A nanobody against Salmonella typhi cobalt-precorrin-7 C(5)-methyltransferase

A tryptophan on a strand of Salmonella typhi cobalt-precorrin-7 C(5)-methyltransferase is the landmark of this site, touched by all three CDR loops of the starting nanobody. Around it lie leucines and loops rich in charged residues.

Target sequence: MLTVVGMGPAGRHLMTPAALEAIDHADALAGGKRHLAQFPAFGGERFTLGADIGALLSWIAARRDKGIVVLASGDPLFYGIGTRLVAHFGIEQVRIIPGISAVQYLCAQAGIDMNDMWLTSSHGRCVSFEQLANHRKVAMVTDARCGPREIARELVARGKGHRLMVIGENLAMENERIHWLPVSAVNADYEMNAVVILDER

Starting nanobody: DVQLVESGGGLVQAGGSLRLSCAASGFTFSRYPMYWGRQAPGKGREWVSGIDPRGGSTYYADSVKGRFTISRDNAKNTLYLQMNNLKPEDTALYYCARLDVPYYPSTYWGQGTQVTVSS

Co-folded model of the target and the binder:
Amino acid sequence: MLTVVGMGPAGRHLMTPAALEAIDHADALAGGKRHLAQFPAFGGERFTLGADIGALLSWIAARRDKGIVVLASGDPLFYGIGTRLVAHFGIEQVRIIPGISAVQYLCAQAGIDMNDMWLTSSHGRCVSFEQLANHRKVAMVTDARCGPREIARELVARGKGHRLMVIGENLAMENERIHWLPVSAVNADYEMNAVVILDER
Amino acid sequence: DVQLVESGGGLVQAGGSLRLSCAASGFTFSRYPMYWGRQAPGKGREWVSGIDPRGGSTYYADSVKGRFTISRDNAKNTLYLQMNNLKPEDTALYYCARLDVPYYPSTYWGQGTQVTVSS
Repeated sequence: MLTVVGMGPAGRHLMTPAALEAIDHADALAGGKRHLAQFPAFGGERFTLGADIGALLSWIAARRDKGIVVLASGDPLFYGIGTRLVAHFGIEQVRIIPGISAVQYLCAQAGIDMNDMWLTSSHGRCVSFEQLANHRKVAMVTDARCGPREIARELVARGKGHRLMVIGENLAMENERIHWLPVSAVNADYEMNAVVILDER
Repeated sequence: DVQLVESGGGLVQAGGSLRLSCAASGFTFSRYPMYWGRQAPGKGREWVSGIDPRGGSTYYADSVKGRFTISRDNAKNTLYLQMNNLKPEDTALYYCARLDVPYYPSTYWGQGTQVTVSS
């Protein structure tokens, strides 16, 4: 049985009881080094996930008779490892336990209503800036290649510099910072972040 | 009733300083991001500076960076703008603003205080 659990934005206090129960009953645990470090007492087999997803897939395939839990950052299906595992093994072979996404957490901290929000990501490649500009309420996770500064430049170029960008930096960590800026004032690099971009009413 | 009342404007020579204040009432001041904006004669309103609800982060338009300092005193429900090395281009009606973000952002503006910088 393959289960993918969402870790939420940070520490165990924001994980669901269902995720913790699945980990407790697992024969084997796979995840990034930082995530595995949160379960030092786990007595079963471990797999440290690096850049090589193929190694993870082979490791899982060799253990079809075992209860395997894979740790996903935030939520498994919000631009996460769960999507890759479902695509490879099929939905009938993968149990998903949701977690709190970085976007959900940021909205809670900023008091932002999530209704009618267009959810996207700049992961791997920049998002369609035309589509971004055409949505009045956008939430996304970013990466180093296409972060708040690059997104802001593209929105300014499209006449959207007046919009508000709420940037959640290092969410749910000790050094968490939340920034409220007009897009036109976004000119810095940020550590790990998620953003919400809002047009005026 | 939400009220934002700006004060501290006046006439000052280029190179001088002023400190603007904005007294807030009718809402929980410490829960809202706050801005300063300005409107020069014949121009639209321009964002000048912003501050997060608890004062931990401050932001500035490039035209005022290094010369202006935004701050807040949440115990006194007051927003401040310290303006140094003033230039004639800084002449404007200065407004404080509360940023509301629950569904779409909207901005509640005060009446403004006039700053005039003579050369």

Every structure and every shift in binding described here is computed, and none has been measured. Numbering runs sequentially along each chain and follows no antibody scheme.

At the start, binder Pro33, Asp52, Pro53 and Leu99 surround target Trp180. CDR2 also hydrogen bonds to target Arg177 and His179, while framework Trp47 rests on target Pro182 and Ala185. CDR3 spans the target's Ile112 to Asp116 loop, Leu164, and the stretch from Leu198 to Arg201. This design is the first running best.

Round 1. The binder bearing leucine in place of Pro33, in CDR1, is predicted to underperform the running best by a wide margin. Proline lies against target Trp180, whereas the leucine variant cannot be placed reliably on the target. The compact ring may fit the indole better, or help hold CDR1 in shape. Pro33 stays.

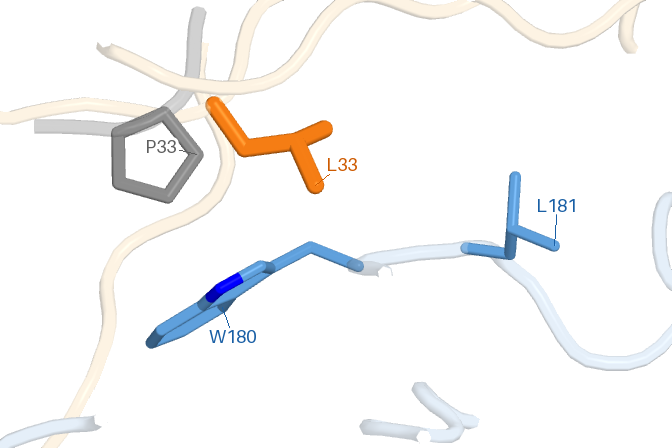
Leucine in place of Pro33 near target Trp180 and Leu181, with the old side chain gray, the new one orange and target residues blue. Only one of the repeated predictions is pictured each time, with dashes for its possible hydrogen bonds; a bond that most other predictions lack is treated as absent in the text.

Round 2. Putting serine in place of Tyr103 and asparagine in place of Pro105, both in CDR3, should make binding much weaker. Tyr103 rests on target Asp113 and Asn115 and hydrogen bonds to Asp116 and, through its backbone, to Lys137. Pro105 covers target Leu164 and Leu198 through Glu200. The variant has no dependable pose. Small polar groups probably cover these surfaces poorly, though the two effects cannot be separated. Neither is kept.

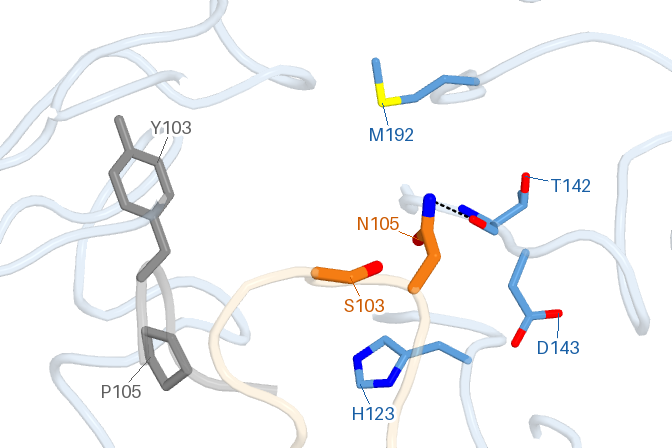
Serine in place of Tyr103 and asparagine in place of Pro105, with the old binder overlaid and target His123, Thr142, Asp143 and Met192 drawn.

Round 3. What aspartate in place of Leu99 and arginine in place of Thr107 are predicted to do to binding is reduce it sharply. In CDR3, Leu99 contacts target Leu164 and Trp180, while Thr107 only grazes Glu200. How the variant docks is uncertain. Burying a carboxylate against nonpolar side chains is a plausible cost, but the arginine may contribute. Both are dropped.

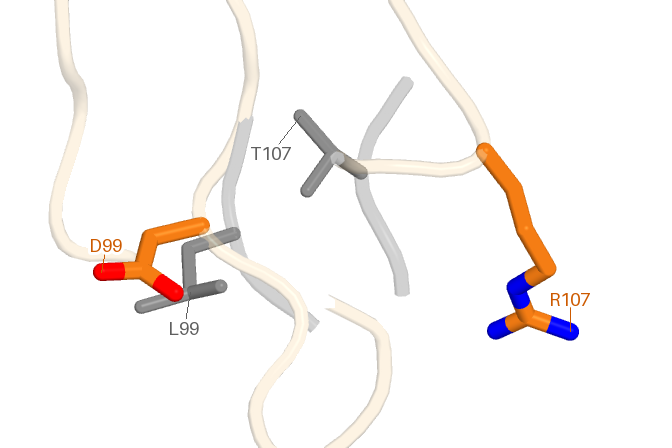
Aspartate in place of Leu99 and arginine in place of Thr107, with the old binder overlaid.

Round 4. The binder bearing methionine in place of Leu99 and phenylalanine in place of Pro105 is predicted to underperform the running best. Both original residues touch target Leu164. Their replacements remain hydrophobic, but the model yields no trustworthy contacts to explain the loss or assign it to either. The running best is unchanged.

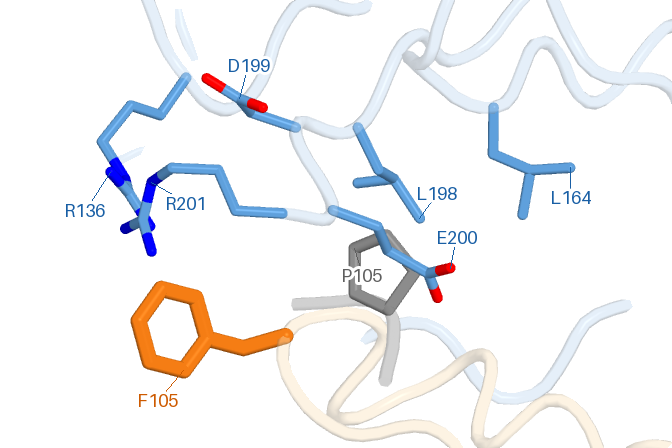
Phenylalanine in place of Pro105, with target Arg136, Leu164 and Leu198 through Arg201.

Round 5. Putting glycine in place of Pro102, in CDR3, should make binding much tighter. Both residues make the same backbone-to-backbone hydrogen bond with target Asp113, and binder Tyr104 loses its contact with target Arg136, so the contacts do not explain the gain. Glycine may let the loop hold that bond with less strain than proline allows. Gly102 is carried forward.

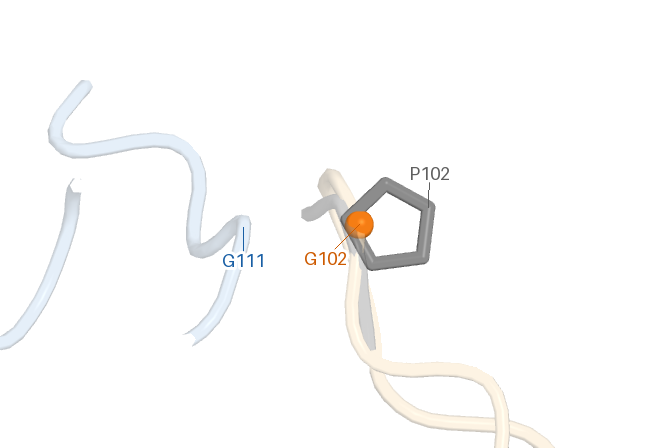
Glycine in place of Pro102, beside target Gly111.

Round 6. With aspartate in place of Tyr103 and lysine in place of Pro105, the expected effect on binding is a large reduction. Tyr103 still engages the target loop around Asp116, and Pro105 lies on target Leu198 through Glu200, but the variant settles into no convincing position. Aspartate could be repelled by target Asp113 and Asp116, and lysine may be ill suited beside Leu198. Either could be responsible, and neither is kept.

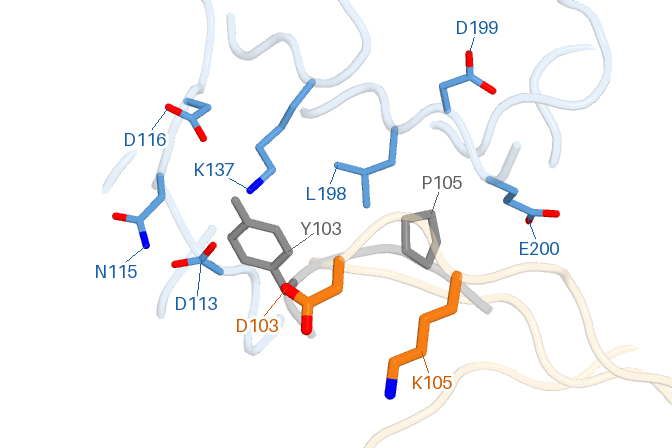
Aspartate in place of Tyr103 and lysine in place of Pro105, with target Asp113, Asn115, Asp116, Lys137 and Leu198 through Glu200.

Round 7. The binder bearing arginine in place of Gly56, in CDR2, and threonine in place of Asp100, in CDR3, is predicted to outperform the running best. Gly56 has no persistent contact at this stage. Arg56 lies along target Arg177 and bonds to it through its own backbone, despite their like charges. Position 100 has no stable partner before or after, but neighboring Val101 gains a contact with target Leu198. The benefit could come from either substitution, and both are carried forward.

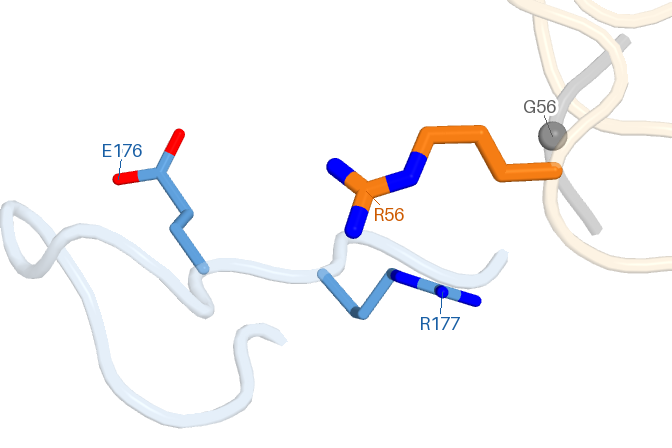
Arginine in place of Gly56, with target Glu176 and Arg177.

Round 8. Putting phenylalanine in place of Pro105, this time alone, should make binding tighter. Proline touches target Leu164, Leu198 and Asp199. Phenylalanine keeps these, reaches Arg163 and Glu200, and forms backbone-to-backbone hydrogen bonds with Asp199 and Arg201. Binder Tyr104 also picks up target Arg136 and Asp199. The larger ring probably covers the leucines better, and removing proline supplies a backbone NH. The contrast with round 4 may reflect Met99 there or the substitutions adopted since. Phe105 joins the running best.

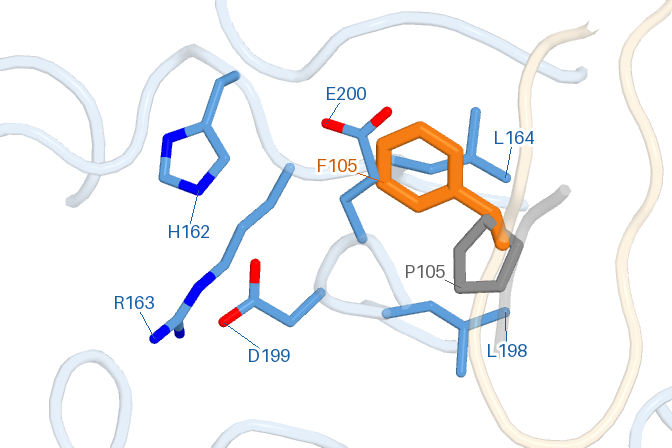
Phenylalanine in place of Pro105, with target His162 through Leu164 and Leu198 through Glu200.

Round 9. What leucine in place of Tyr35, in CDR1, does to predicted binding is essentially nothing. Tyrosine bonds to the backbone of target Trp180 and touches Pro182, while leucine makes no lasting contact. Among other shifts, binder Ser57 trades target Arg177 for His179, and binder Trp47 trades target Ala185 for Leu164, which may compensate. Tyr35 stays.

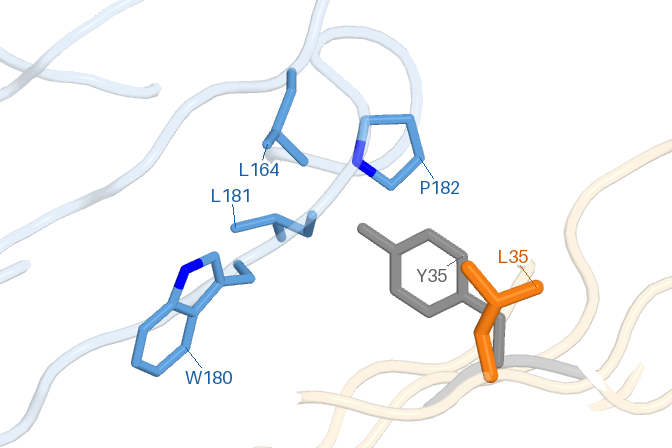
Leucine in place of Tyr35, with target Leu164, Trp180, Leu181 and Pro182.

Round 10. The binder bearing asparagine in place of both Ser57 and Phe105 is predicted to fall far below the running best. Ser57, in CDR2, hydrogen bonds to target Arg177, and Phe105 covers the target's leucine patch. No reliable complex emerges for the variant. Losing the aromatic ring is a likely cause, though this round does not isolate it. Both substitutions are dropped.

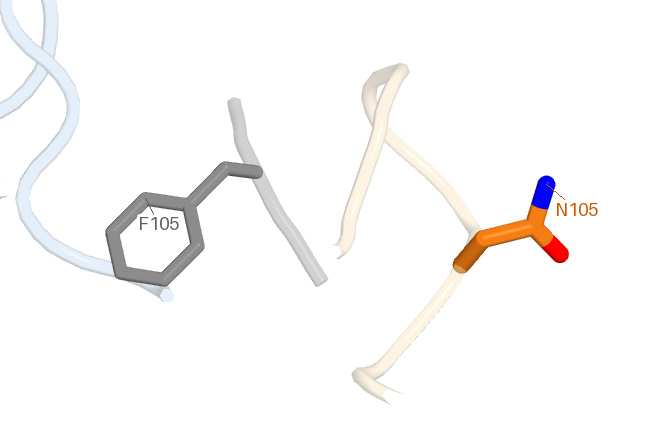
Asparagine in place of Phe105, with the old binder overlaid.

Round 11. Putting tryptophan in place of Tyr59, in CDR2, should make binding weaker. Tyrosine lies on target His179 and Leu181 and hydrogen bonds to the histidine. Tryptophan keeps Leu181 but leaves His179 for Ala185, bonding to its backbone. Binder Trp47 loses target Leu181 and Ala185, and binder Arg56 no longer lies along target Arg177. The bulkier ring appears to crowd Trp47, and new contacts from binder Tyr35 and Tyr103 seem not to repay the losses. Tyr59 stays.

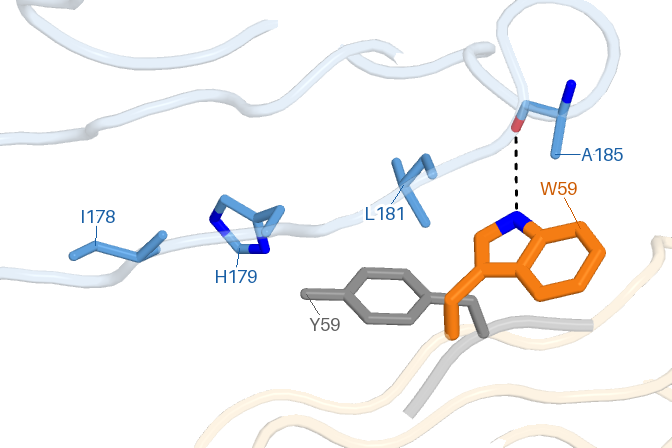
Tryptophan in place of Tyr59, with target Ile178, His179, Leu181 and Ala185.

Round 12. With glutamate in place of Arg56, the computed effect on binding is negligible. The backbone hydrogen bond to target Arg177 survives, while both the packing and the like-charge pairing disappear. These changes may cancel, or the side chain may matter little here. Arg56 is retained.

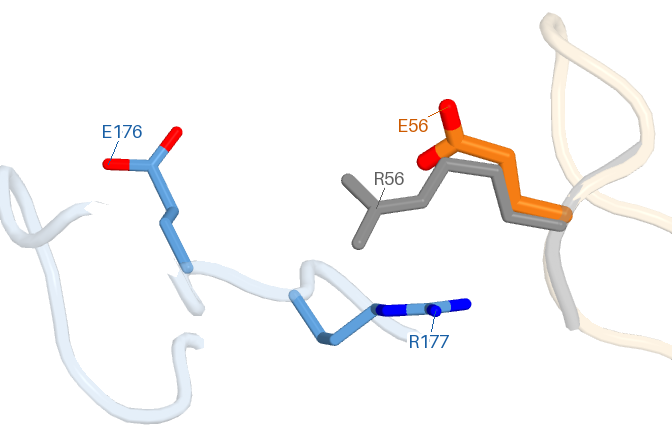
Glutamate in place of Arg56, with target Glu176 and Arg177.

Round 13. The binder bearing tyrosine in place of Phe105 is predicted to perform like the running best. Tyrosine preserves all of phenylalanine's contacts and adds a hydrogen bond to the backbone of target His162. That bond perhaps only repays the cost of taking the hydroxyl out of water. Phe105 stays.

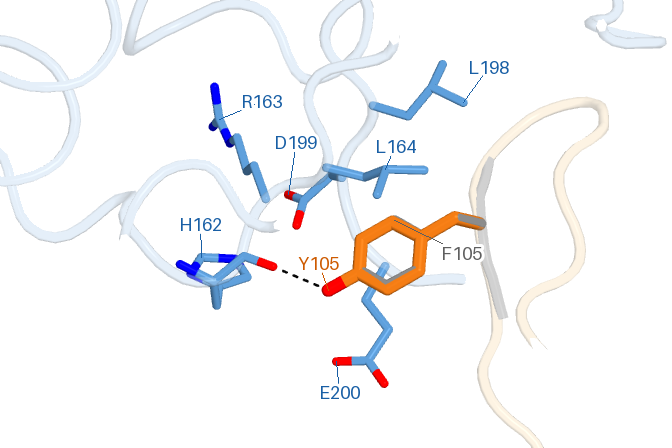
Tyrosine in place of Phe105, with target His162 through Leu164 and Leu198 through Glu200.

Round 14. Putting valine in place of Phe105 should make binding weaker. Valine still touches target Leu164 and Leu198 and keeps the backbone bond to Asp199, but loses Arg163 and the bond to Arg201. Binder Tyr104 moves from target Arg136 and Asp199 to Glu200. A short, branched hydrophobe seems unable to span this patch as a ring does, and it is not kept.

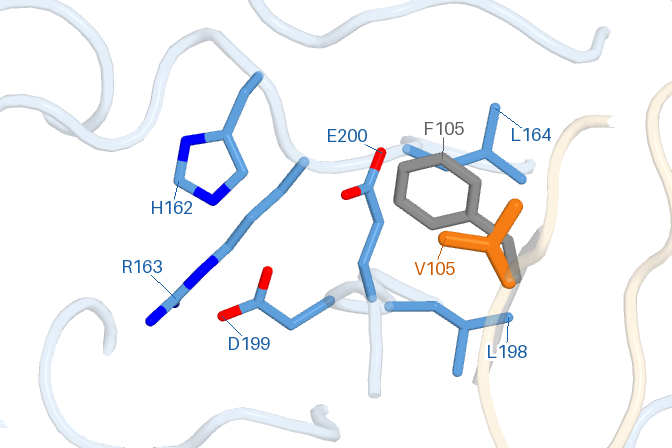
Valine in place of Phe105, with target His162 through Leu164 and Leu198 through Glu200.

The best design overall comes from round 8 and carries Arg56, Thr100, Gly102 and Phe105. It is predicted to bind far better than the start, with a confidently modeled interface.

Final nanobody: DVQLVESGGGLVQAGGSLRLSCAASGFTFSRYPMYWGRQAPGKGREWVSGIDPRGRSTYYADSVKGRFTISRDNAKNTLYLQMNNLKPEDTALYYCARLTVGYYFSTYWGQGTQVTVSS

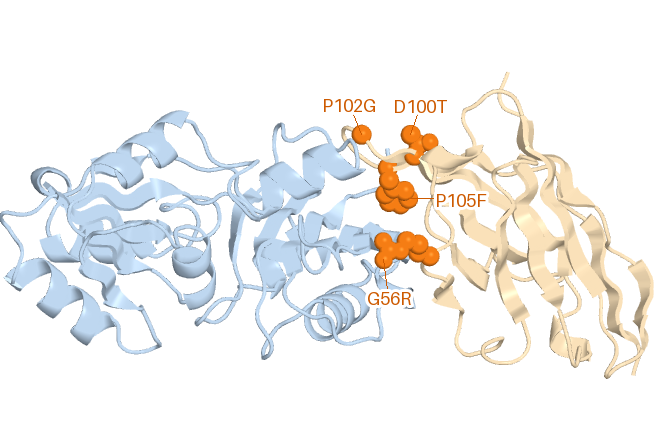
The whole final complex, with the target pale blue, the binder pale orange and side chains that differ from the start as orange spheres.

The predictions favor a binder that surrounds target Trp180 with Pro33, Asp52, Pro53 and Leu99, and follows the adjoining surface with Ser57, Tyr59 and Trp47. In CDR3 they favor flexible glycine at 102, paired with the backbone of target Asp113, and phenylalanine or tyrosine at 105, covering target Arg163, Leu164 and Leu198. Binder position 56 accepts either charge, and position 35 tolerates leucine.

They disfavor leucine at binder position 33, tryptophan at 59 and valine at 105. They also argue for keeping a hydrophobic leucine at 99 and tyrosine at 103, and against small polar or charged side chains at 99, 103 and 105, although that evidence comes only from paired substitutions.